Engineer: The target is a blue (type 1) copper domain-containing protein from bacteria. Its sequence is: MGKLRMLAAAGALVLAACSSTPAPQEVRVEATEFAFGPATIEVTAGLPVTLTLANVGSVEHDLTVQEIPLAERSAAEGPMEGHTMSPEAEQAQLHVAAPAGQPAELTFTPTQPGTYEFACSVPGHKEAGMIGTLVVRP
The starting antibody, as heavy-chain and light-chain variable domains, is: VH: EVQLVESGGGLVQPGGSLRLSCAASEFTFSDYAMSWVRQAPGKGLEWVSVIFINGVTHYADSVKGRFTISRDSSKNTLYLQMNSLRAEDTAVYYCARANKHGSFDYWGQGTLVTVSS VL: DIQMTQPPSPLFASVGDRVTITCRASQSIQLGLAWYQQKPGKAPKLLIYKASDLESGVPSRFSGSGSETEFTLTISSLQPDDFATYYCQQAYTPPFTFGQGTKVEIK

Folding the sequences together gives this model.
């Protein structure tokens, strides 16, 4: 969800005529035991996304999307010290992991409209219902 | 204050069925995972089933295939349909609300189910 | 299934004692552990979640510690109201199994 604020400055029409640059799409997903909130997020194809995974739980959670077309220069993995990669997380095209009680961020640019499943790859968590839908709009 | 009130317990013969209800109030019912936990007389706590916020359900192996957890958010009510009851299902059944750490922060006072000839 | 093991009941103690109850998980559950208190004829009451976080309204003489597979509930100075059965429970993955309980009885 991009936050764009247009401020018109008094007396400078030339400055007001400058084009606004779209802000990156910012989305926040909360991880708990055992849910993502919101479970459906929507973004626009071709625009950068900054996803924050806010883990408010007692155990590590991650967010993975196995296959999603991305712009070549997109970062596909967020930083997390001490994270042990599951096989599913190692193969995912999007992956961000957050320790208990800490946020993590991932930046990417999706290129193909569609619906993509995201899930927590920690053993047992997808089966407990830690699944959501990333909707990429044209 | 959060309230959970179980009902529907009673005496039933082996092989019979029973439906438990848990009326919830003073919180947004659909925002929480809900569980059933049981305790046989003189025994410890045994987790039975959960329904998560997204509607996914899980069951203890001892009840899988015989019990069905469900909820009706329009009535703020959690249900446990118990089929093919056995003597070892005799217990007090508690309704419990899970917090965001999966811990049960509110419990009902329980309803007794007795499975006996 | 993750097995949760507590010491056998009863655990005998006197008012004023420091009481510790251990809980062992059969595999790592990180910080996904809760402690409950139960008195006869009553529903359980949450004391501790996230291994060490005190539930609102619980007296500060209760504390929790540990991570991964080894956890401890501590009552720093046992009060008469604390004679009860204590259960640990893992909240890491379903099924959300309980320990068998440890009853704290008057010595």
């Amino acid at each position: 969800m991009g936050k764009l604020r247009m401020l018109a400055a008094a007396g400078a029409l030339v400055l007001a005529a400058c084009s606004s640059t779209p802000a990156p799409q910012e989305v926040r997903v909360e991880a708990t035991e055992f849910a993502f909130g919101p479970a459906t997020i929507e973004v626009t194809a071709g625009l950068p996304v900054t996803l924050t995974l806010a883990n408010v739980g007692s155990v590590e959670h991650d967010l993975t999307v196995q296959e999603i077309p991305l712009a070549e220069r997109s970062a596909a993995e967020g930083p997390m010290e001490g994270h042990t990669m599951s096989p599913e997380a190692e193969q995912a095209q999007l992956h961000v992991a957050a320790p208990a009680g800490q946020p993590a961020e991932l930046t990417f640019t999706p290129t193909q409209p569609g619906t993509y499943e995201f899930a927590c790859s920690v053993p047992g968590h997808k089966e407990a219902g830690m699944i959501g839908t990333l909707v990429v709009r044209p | 204050e959060v309230q959970l009130v179980e009902s529907g317990g009673g005496l039933v013969q082996p092989g019979g069925s029973l439906r438990l209800s848990c009326a919830a109030s003073e919180f947004t019912f659909s925002d929480y995972a809900m569980s059933w936990v049981r305790q046989a007389p003189g025994k410890g706590l045994e987790w039975v089933s959960v329904i998560f916020i997204n509607g996914v359900t899980h069951y203890a192996d001892s009840v899988k295939g015989r019990f069905t957890i469900s909820r009706d958010s329009s009535k703020n009510t959690l249900y446990l349909q118990m089929n093919s009851l056995r003597a070892e299902d005799t217990a007090v059944y508690y309704c419990a609300r899970a917090n965001k750490h999966g811990s049960f922060d509110y419990w009902g006072q329980g309803t007794l189910v007795t499975v006996s000839s | 299934d993750i097995q949760m093991t507590q010491p056998p009941s009863p655990l005998f103690a006197s008012v004023g004692d420091r009481v510790t109850i251990t809980c062992r998980a059969s595999q790592s559950i990180q910080l996904g552990l809760a402690w409950y208190q139960q008195k006869p004829g009553k529903a359980p009451k949450l004391l501790i979640y996230k291994a060490s976080d005190l539930e609102s309204g619980v007296p500060s003489r209760f504390s929790g510690s540990g991570s991964e597979t080894e956890f401890t509930l501590t009552i720093s100075s046992l009060q008469p109201d604390d004679f009860a059965t204590y259960y640990c429970q893992q909240a890491y993955t379903p099924p959300f199994t309980f320990g068998q309980g440890t009853k704290v009885e008057i010595k």
Every structure and every outcome discussed here is computed by a model, and none has been measured in a laboratory.

Engineer: Step 1, counting residues sequentially along each chain, is heavy-chain Val56Tyr + heavy-chain His101Leu + light-chain Tyr92Asp. What do the old residues do, and how does the trio fare?

Analyst: Heavy-chain Val56, in CDR-H2, rests against target Gly129. Heavy-chain His101, in CDR-H3, packs against target Gly57 and hydrogen-bonds to target Ser58. Light-chain Tyr92, in CDR-L3, covers target Val59 and Val122, while its backbone hydrogen-bonds to target His125. The trio comes out behind in the prediction, so the working design stays as it was. Tyr56 shifts to target Glu127, Leu101 keeps Gly57 but loses the hydrogen bond, and Asp92 keeps Val59 and the backbone bond but loses Val122. Two neighbours also lose contacts: heavy-chain Asn54 its hydrogen bond to Gly129, and heavy-chain Lys100 its salt bridge with target Glu30. One likely factor is that a charged Asp suits a patch of valines poorly.

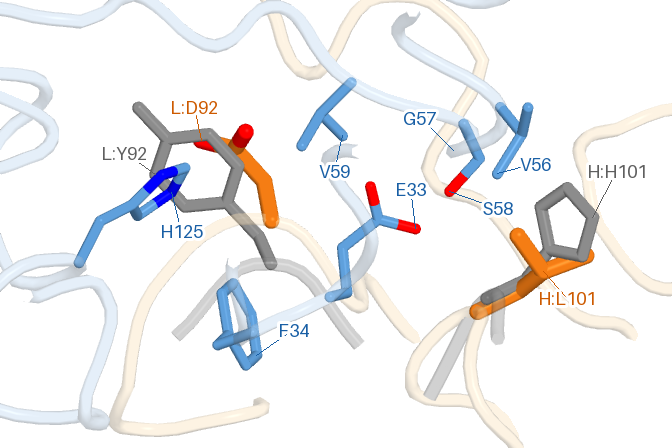
Close-up of light-chain Tyr92Asp and heavy-chain His101Leu, with the old side chains in gray, the new ones in orange and target residues, including Gly57, Ser58, Val59 and His125, in blue. Only one of the repeated predictions is pictured each time, with dashes for its possible hydrogen bonds; some don't hold up in repeat predictions, and the text doesn't count them.

Engineer: Step 2 is heavy-chain Phe52Ile + light-chain Ala91Ile + light-chain Tyr92Ala. What is at stake there?

Analyst: Heavy-chain Phe52, in CDR-H2, packs against target Phe34 and Ala128. Light-chain Ala91, in CDR-L3, only grazes target Glu33 and Phe34, and Tyr92 has the valine contacts already described. In the prediction this combination also comes out behind, and the working design is unchanged. Ile52 keeps Phe34 but loses Ala128, and Ile91 now presses on Glu33. Ala92 retains only its backbone bond to His125, probably because so small a side chain cannot cover the valines. Elsewhere, heavy-chain His58 gains contact with Ala128, while His101 swaps its contacts at Gly57 and Ser58 for a hydrogen bond to the backbone of target Val56.

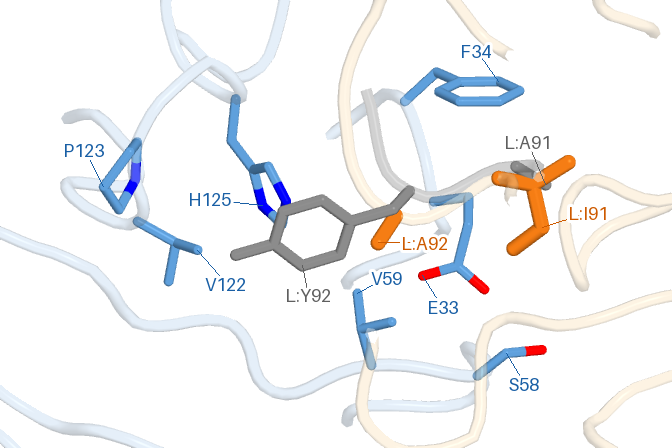
Close-up of light-chain Tyr92Ala and Ala91Ile, with target residues including Glu33, Phe34, Val59, Val122 and His125.

Engineer: Step 3 is heavy-chain Val56Met + light-chain Ala91Arg + light-chain Thr93Met. Does the longer reach matter?

Analyst: Before the change, Val56 touches Gly129, Ala91 grazes Glu33 and Phe34, and light-chain Thr93, in CDR-L3, skims target Phe34, Pro123 and Gly124. The result is level with the working design, which is therefore kept. Met56 moves to Glu127, Met93 settles on Pro123, and Arg91 makes no firmer contact than Ala did. His101 gains a backbone hydrogen bond to Ser58, but Asn54 loses its bond to Gly129, Lys100 its salt bridge, and light-chain Gln30 its packing on Val59. With more lost than gained, the contacts don't explain why the outcome holds level.

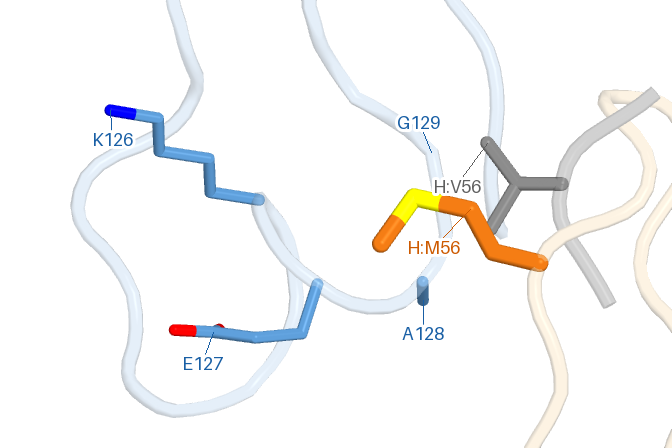
Close-up of heavy-chain Val56Met, with target residues Lys126, Glu127, Ala128 and Gly129.

Engineer: Step 4 is heavy-chain Gly102Ala + light-chain Thr93Val. Both are small changes. What do they do?

Analyst: Heavy-chain Gly102, in CDR-H3, just reaches Glu33, and Thr93 skims Phe34, Pro123 and Gly124. The pair comes out ahead in the prediction and is carried forward, so the working design now has Ala102 and Val93. Val93 packs against Gly124 and His125, and Ala102 comes within light reach of Phe34 as well as Glu33. His58 also gains Ala128, and light-chain Pro94 gains Phe34. A little more apolar surface at this edge probably helps, though the two mutations are not separated.

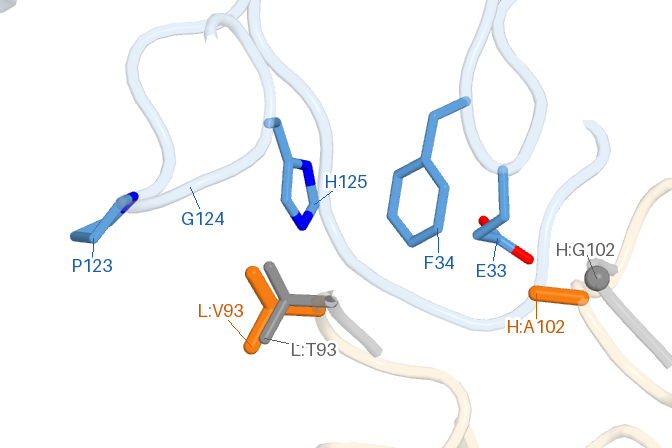
Close-up of light-chain Thr93Val and heavy-chain Gly102Ala, with target residues including Glu33, Phe34, Gly124 and His125.

Engineer: Step 5 is light-chain Ile29Lys + light-chain Ala91Val, made on that new design. How does it go?

Analyst: Ile29, in CDR-L1, lies at the margin of contact with Val59, and Ala91 still grazes Glu33 and Phe34. This pair comes out far behind, and the working design stays. The model finds no reliable placement for the antibody, so there are no new contacts to read. Putting a charged Lys near an apolar valine may contribute, but Ala91Val could equally be involved.

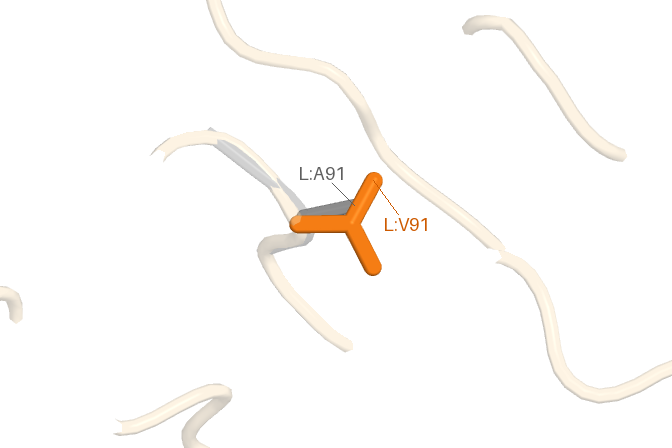
Close-up of light-chain Ala91Val, with no target residue close enough to be drawn.

Engineer: Step 6 is heavy-chain Phe52Trp + heavy-chain Val56Met + light-chain Gln30Tyr. What are those residues doing now?

Analyst: Phe52 covers Phe34 and Ala128, and Val56 now sits against Ala128. Gln30, in CDR-L1, packs on Val59 and target Glu60, and its side chain hydrogen-bonds to the Glu60 backbone. The trio falls far behind in the prediction, leaving the working design untouched. Again no dependable placement emerges. All three new side chains are larger, so crowding is a reasonable suspicion, but the step cannot say where.

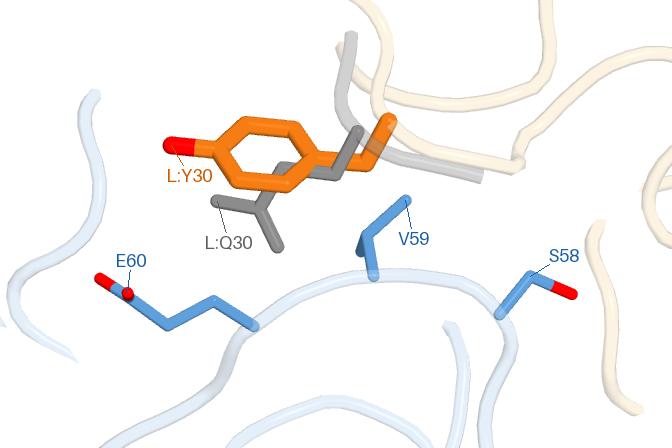
Close-up of light-chain Gln30Tyr, with target residues Ser58, Val59 and Glu60.

Engineer: Step 7 is light-chain Gly32Arg + light-chain Tyr92Lys + light-chain Phe96Leu. What does each one replace?

Analyst: Gly32, in CDR-L1, brushes Ser58 and Val59. Tyr92 covers Val59 and Val122 and holds its backbone bond to His125, while Phe96, in CDR-L3, packs on Phe34. Far behind is the predicted outcome, and the working design does not change. The modelled complex has no trustworthy arrangement to inspect. Two added positive charges near the valines are a plausible burden, though Phe96Leu is not cleared by this step.

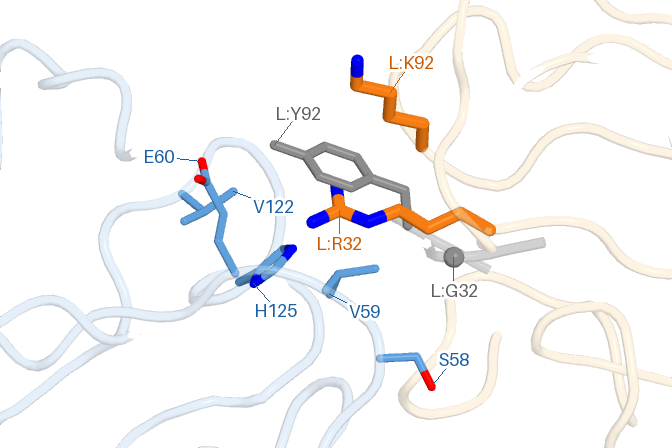
Close-up of light-chain Tyr92Lys and Gly32Arg, with target residues including Ser58, Val59, Val122 and His125.

Engineer: Step 8 is heavy-chain His58Lys + light-chain Ala91Ser. Could a lysine suit the spot near Glu127?

Analyst: His58, in CDR-H2, packs on Glu127 and Ala128, and its side chain hydrogen-bonds to the Glu127 backbone. Ala91 has only its light touch on Glu33 and Phe34. The prediction puts the pair level with the working design, which is retained. Lys58 gives up the hydrogen bond and merely skims Glu127 and Ala128; Ser91 touches what Ala91 did. Lysine's opposite charge to Glu127 may offset some of that loss, but the contacts do not prove it.

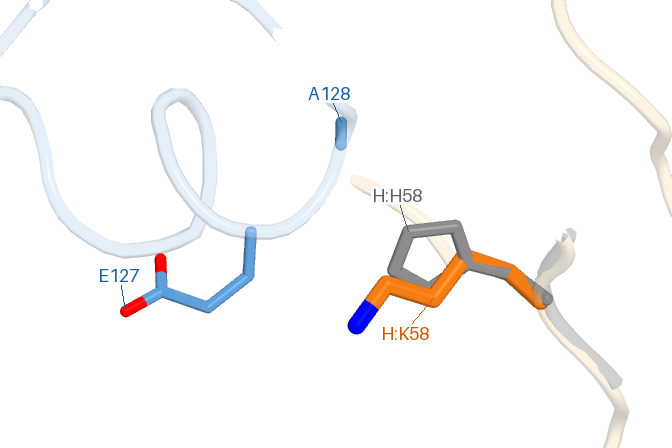
Close-up of heavy-chain His58Lys, with target residues Glu127 and Ala128.

Engineer: Step 9 is light-chain Ala91Arg + light-chain Tyr92Phe + light-chain Val93Leu. Phe92 keeps the ring, so what follows?

Analyst: The starting contacts are Ala91 grazing Glu33 and Phe34, Tyr92 on Val59 and Val122 with its backbone bond to His125, and Val93 on Gly124 and His125. Together the mutations come out behind, and the working design remains. Phe92 keeps Val59 and the backbone bond but loses Val122. Leu93 keeps Gly124 but loses His125, Arg91 adds nothing firm, and heavy-chain Val56 loses Ala128. The contacts thin out, but they don't single out a cause.

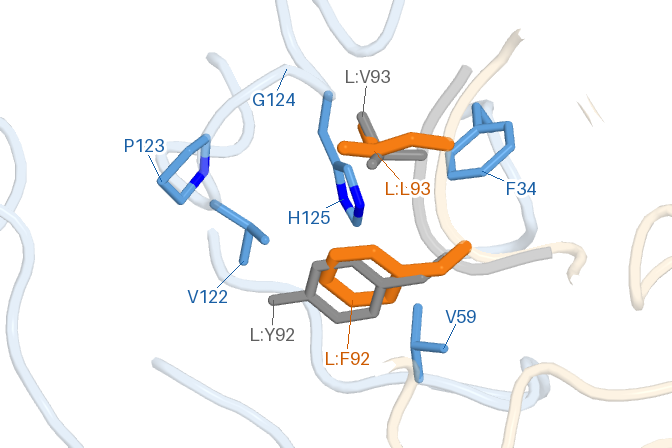
Close-up of light-chain Tyr92Phe and Val93Leu, with target residues including Val59, Val122, Gly124 and His125.

Engineer: Step 10 is heavy-chain Asn54Ser + light-chain Ala91Ser + light-chain Tyr92Met. What does this set put at risk?

Analyst: Asn54, in CDR-H2, hydrogen-bonds through its side chain to the Gly129 backbone. Ala91 is peripheral, and Tyr92 has its two valines and its backbone bond. This set comes out ahead in the prediction, so Ser54, Ser91 and Met92 join the working design. Ser54 only skims Ala128 and Gly129, without the hydrogen bond. Met92 keeps Val59 and the backbone bond but not Val122, and Ser91 is as peripheral as Ala91. Gln30 also loses its packing on Glu60, and Val93 its contact with His125. The contacts, then, do not explain the gain, and the three mutations share the credit.

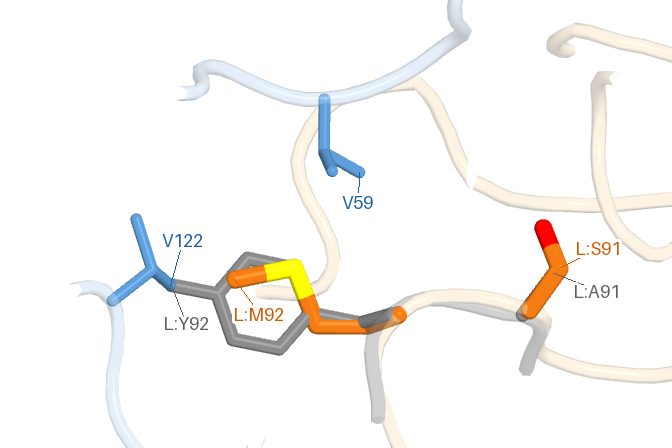
Close-up of light-chain Tyr92Met and Ala91Ser, with target residues Val59 and Val122.

Engineer: Step 11 is heavy-chain Phe52Leu + heavy-chain Val56Leu + light-chain Lys50Asp. What happens on that background?

Analyst: Phe52 packs on Phe34 and Ala128, Val56 on Ala128 and Gly129, and light-chain Lys50, in CDR-L2, on Ser58. The three together come out far behind, and the working design holds. No credible placement is modelled, so the new side chains cannot be assessed in contact. Leu52 offers Phe34 less surface and no aromatic ring, which may matter, but the other two changes are entangled with it.

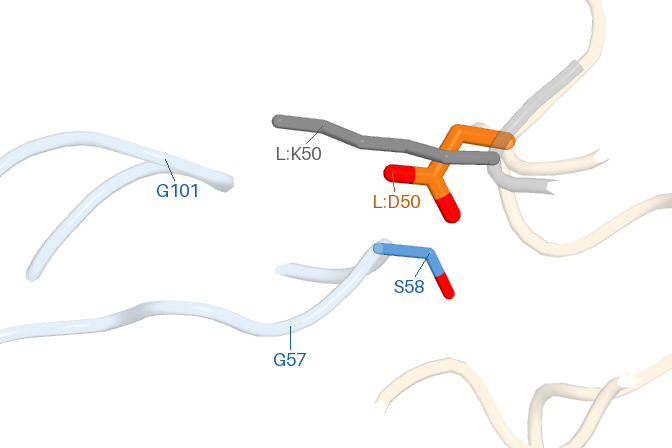
Close-up of light-chain Lys50Asp, with target residues Gly57, Ser58 and Gly101.

Engineer: Step 12 is heavy-chain His58Phe + heavy-chain Lys100Ile. Both trade polar groups for apolar ones. How does the prediction respond?

Analyst: His58 packs on Ala128 and hydrogen-bonds to the Glu127 backbone. Lys100, in CDR-H3, forms the salt bridge with Glu30, packs on target Thr32 and shares a backbone-to-backbone hydrogen bond with Glu33. The pair comes out behind, so neither is kept. Phe58 packs on Glu127 and Ala128, and Ile100 keeps Thr32 and the backbone bond but cannot form the salt bridge. Val56 loses Gly129 and Pro94 loses Ala128. Those losses fit the result without proving its cause.

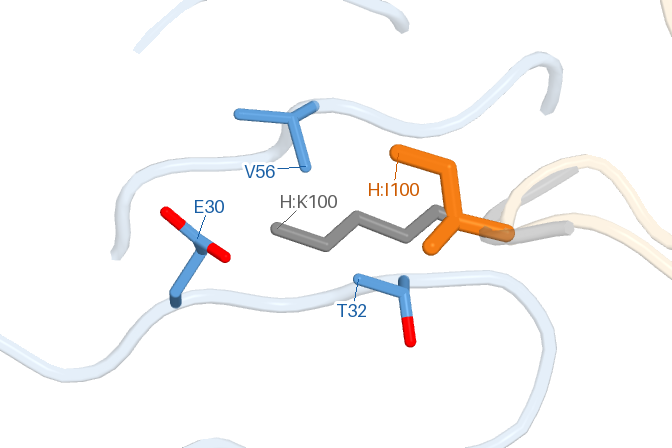
Close-up of heavy-chain Lys100Ile, with target residues Glu30, Thr32 and Val56.

Engineer: Step 13 is heavy-chain Ser54Asn + light-chain Gly32Phe. The first restores an earlier residue. Does that matter?

Analyst: Ser54 skims Ala128 and Gly129, and Gly32 brushes Ser58 and Val59. The pair comes out far behind, and the working design keeps both old residues. The model gives no reliable placement. Since Asn54 was present in earlier working designs, the bulky ring at position 32 is the likelier problem, though Asn54 has not been tried alone on this background.

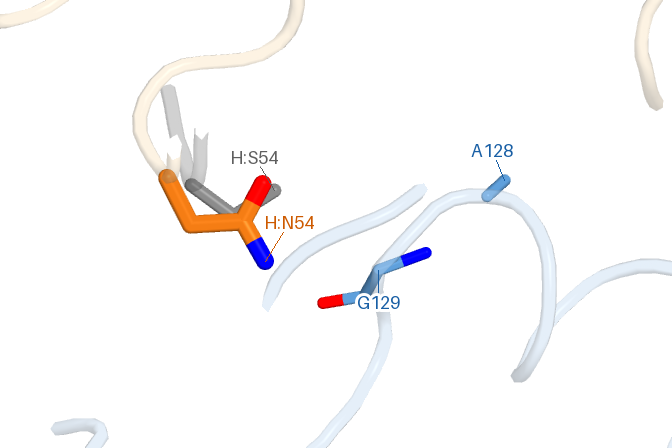
Close-up of heavy-chain Ser54Asn laid onto the earlier design's pose, with target residues Ala128 and Gly129.

Engineer: Step 14 is heavy-chain His101Leu + light-chain Gly32Tyr + light-chain Lys50Leu. What do these replace?

Analyst: His101 packs on Gly57 and hydrogen-bonds to Ser58, Gly32 brushes Ser58 and Val59, and Lys50 packs on Ser58. All three old residues thus meet the same short stretch of target. The outcome is far behind, with no change to the working design. Once more there is no placement to trust. Crowding from Tyr32 is one plausible reason, but the losses of His101 and Lys50 cannot be separated from it.

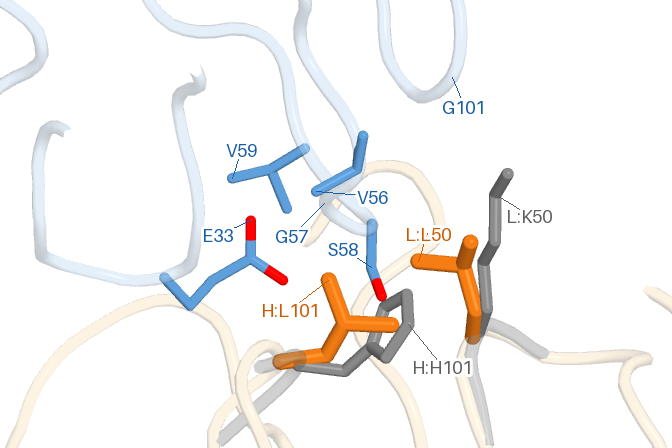
Close-up of heavy-chain His101Leu and light-chain Lys50Leu laid onto the earlier design's pose, with target residues including Gly57, Ser58 and Val59.

Engineer: Step 15 is heavy-chain His58Phe + heavy-chain Lys100Ile + light-chain Phe96Leu. The first two are the step 12 pair, on the same working design. What does the third change?

Analyst: His58 and Lys100 start with the contacts given in step 12, and Phe96 packs on Phe34. This time the set comes out ahead in the prediction, and all three mutations are carried forward. Phe58 again packs on Glu127 and Ala128. Ile100 reaches target Val56 as well as Thr32 and keeps its backbone bond to Glu33. Leu96 still packs on Phe34, and Val56 on the heavy chain loses Gly129. The comparison with step 12 isolates Phe96Leu as what tips this pair from behind to ahead. Its smaller side chain may let the surroundings settle better, but the contacts don't establish that.

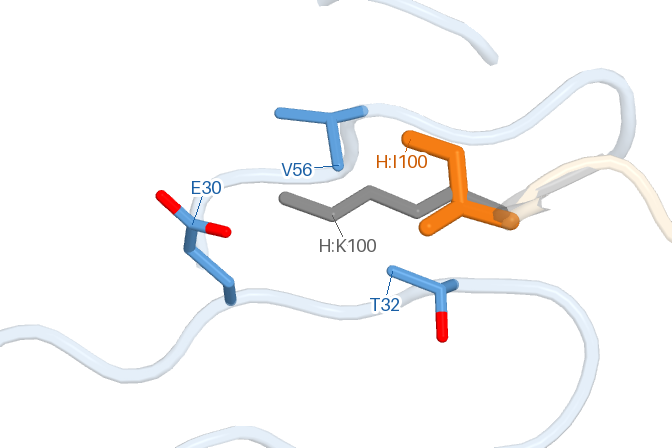
Close-up of heavy-chain Lys100Ile, with target residues Glu30, Thr32 and Val56.

Engineer: Which design is best overall, and how does it compare with the start?

Analyst: The design from step 15 is the best, and it comes out far ahead of the start in the prediction, with a confidently modelled interface. Its sequence is: VH: EVQLVESGGGLVQPGGSLRLSCAASEFTFSDYAMSWVRQAPGKGLEWVSVIFISGVTFYADSVKGRFTISRDSSKNTLYLQMNSLRAEDTAVYYCARANIHASFDYWGQGTLVTVSS VL: DIQMTQPPSPLFASVGDRVTITCRASQSIQLGLAWYQQKPGKAPKLLIYKASDLESGVPSRFSGSGSETEFTLTISSLQPDDFATYYCQQSMVPPLTFGQGTKVEIK

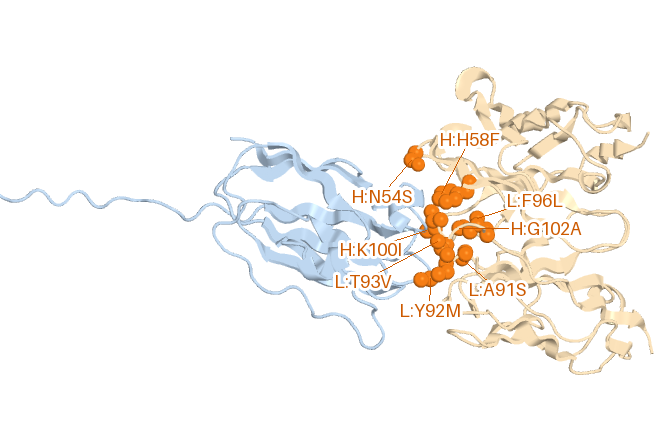
The whole final complex, with the target in pale blue, the binder in pale orange and the side chains that differ from the start as orange spheres.

Engineer: What, then, does this target want from a binder?

Analyst: The predictions favor an apolar core around target Phe34 and Ala128. Heavy-chain Phe52 belongs there: Ile, Trp and Leu all come out behind, though always alongside other mutations. Heavy-chain Val56 is best left alone, since Tyr and Leu appear only in sets that fall behind, and Met once holds level and once falls far behind. Phe58 and Ile100 are favored on the heavy chain only together with light-chain Leu96, which shows that the salt bridge to Glu30 is dispensable in that setting.

Around target Gly57 to Glu60, the predictions favor keeping polar and small residues: heavy-chain His101, and light-chain Gln30, Lys50 and Gly32. Every set that replaces one of them comes out behind, and Arg, Phe and Tyr at position 32 all sit in sets that fall far behind.

In CDR-L3, position 92 favors a flexible, uncharged Met over Asp, Ala, Lys or Phe, with its backbone still bonded to His125. Position 93 favors a compact Val, and position 91 a small residue such as Ser; Ile and Val there occur only in sets that fall behind. What to avoid is added charge beside the valines, bulk at light-chain position 32, and judging a mutation without its partners.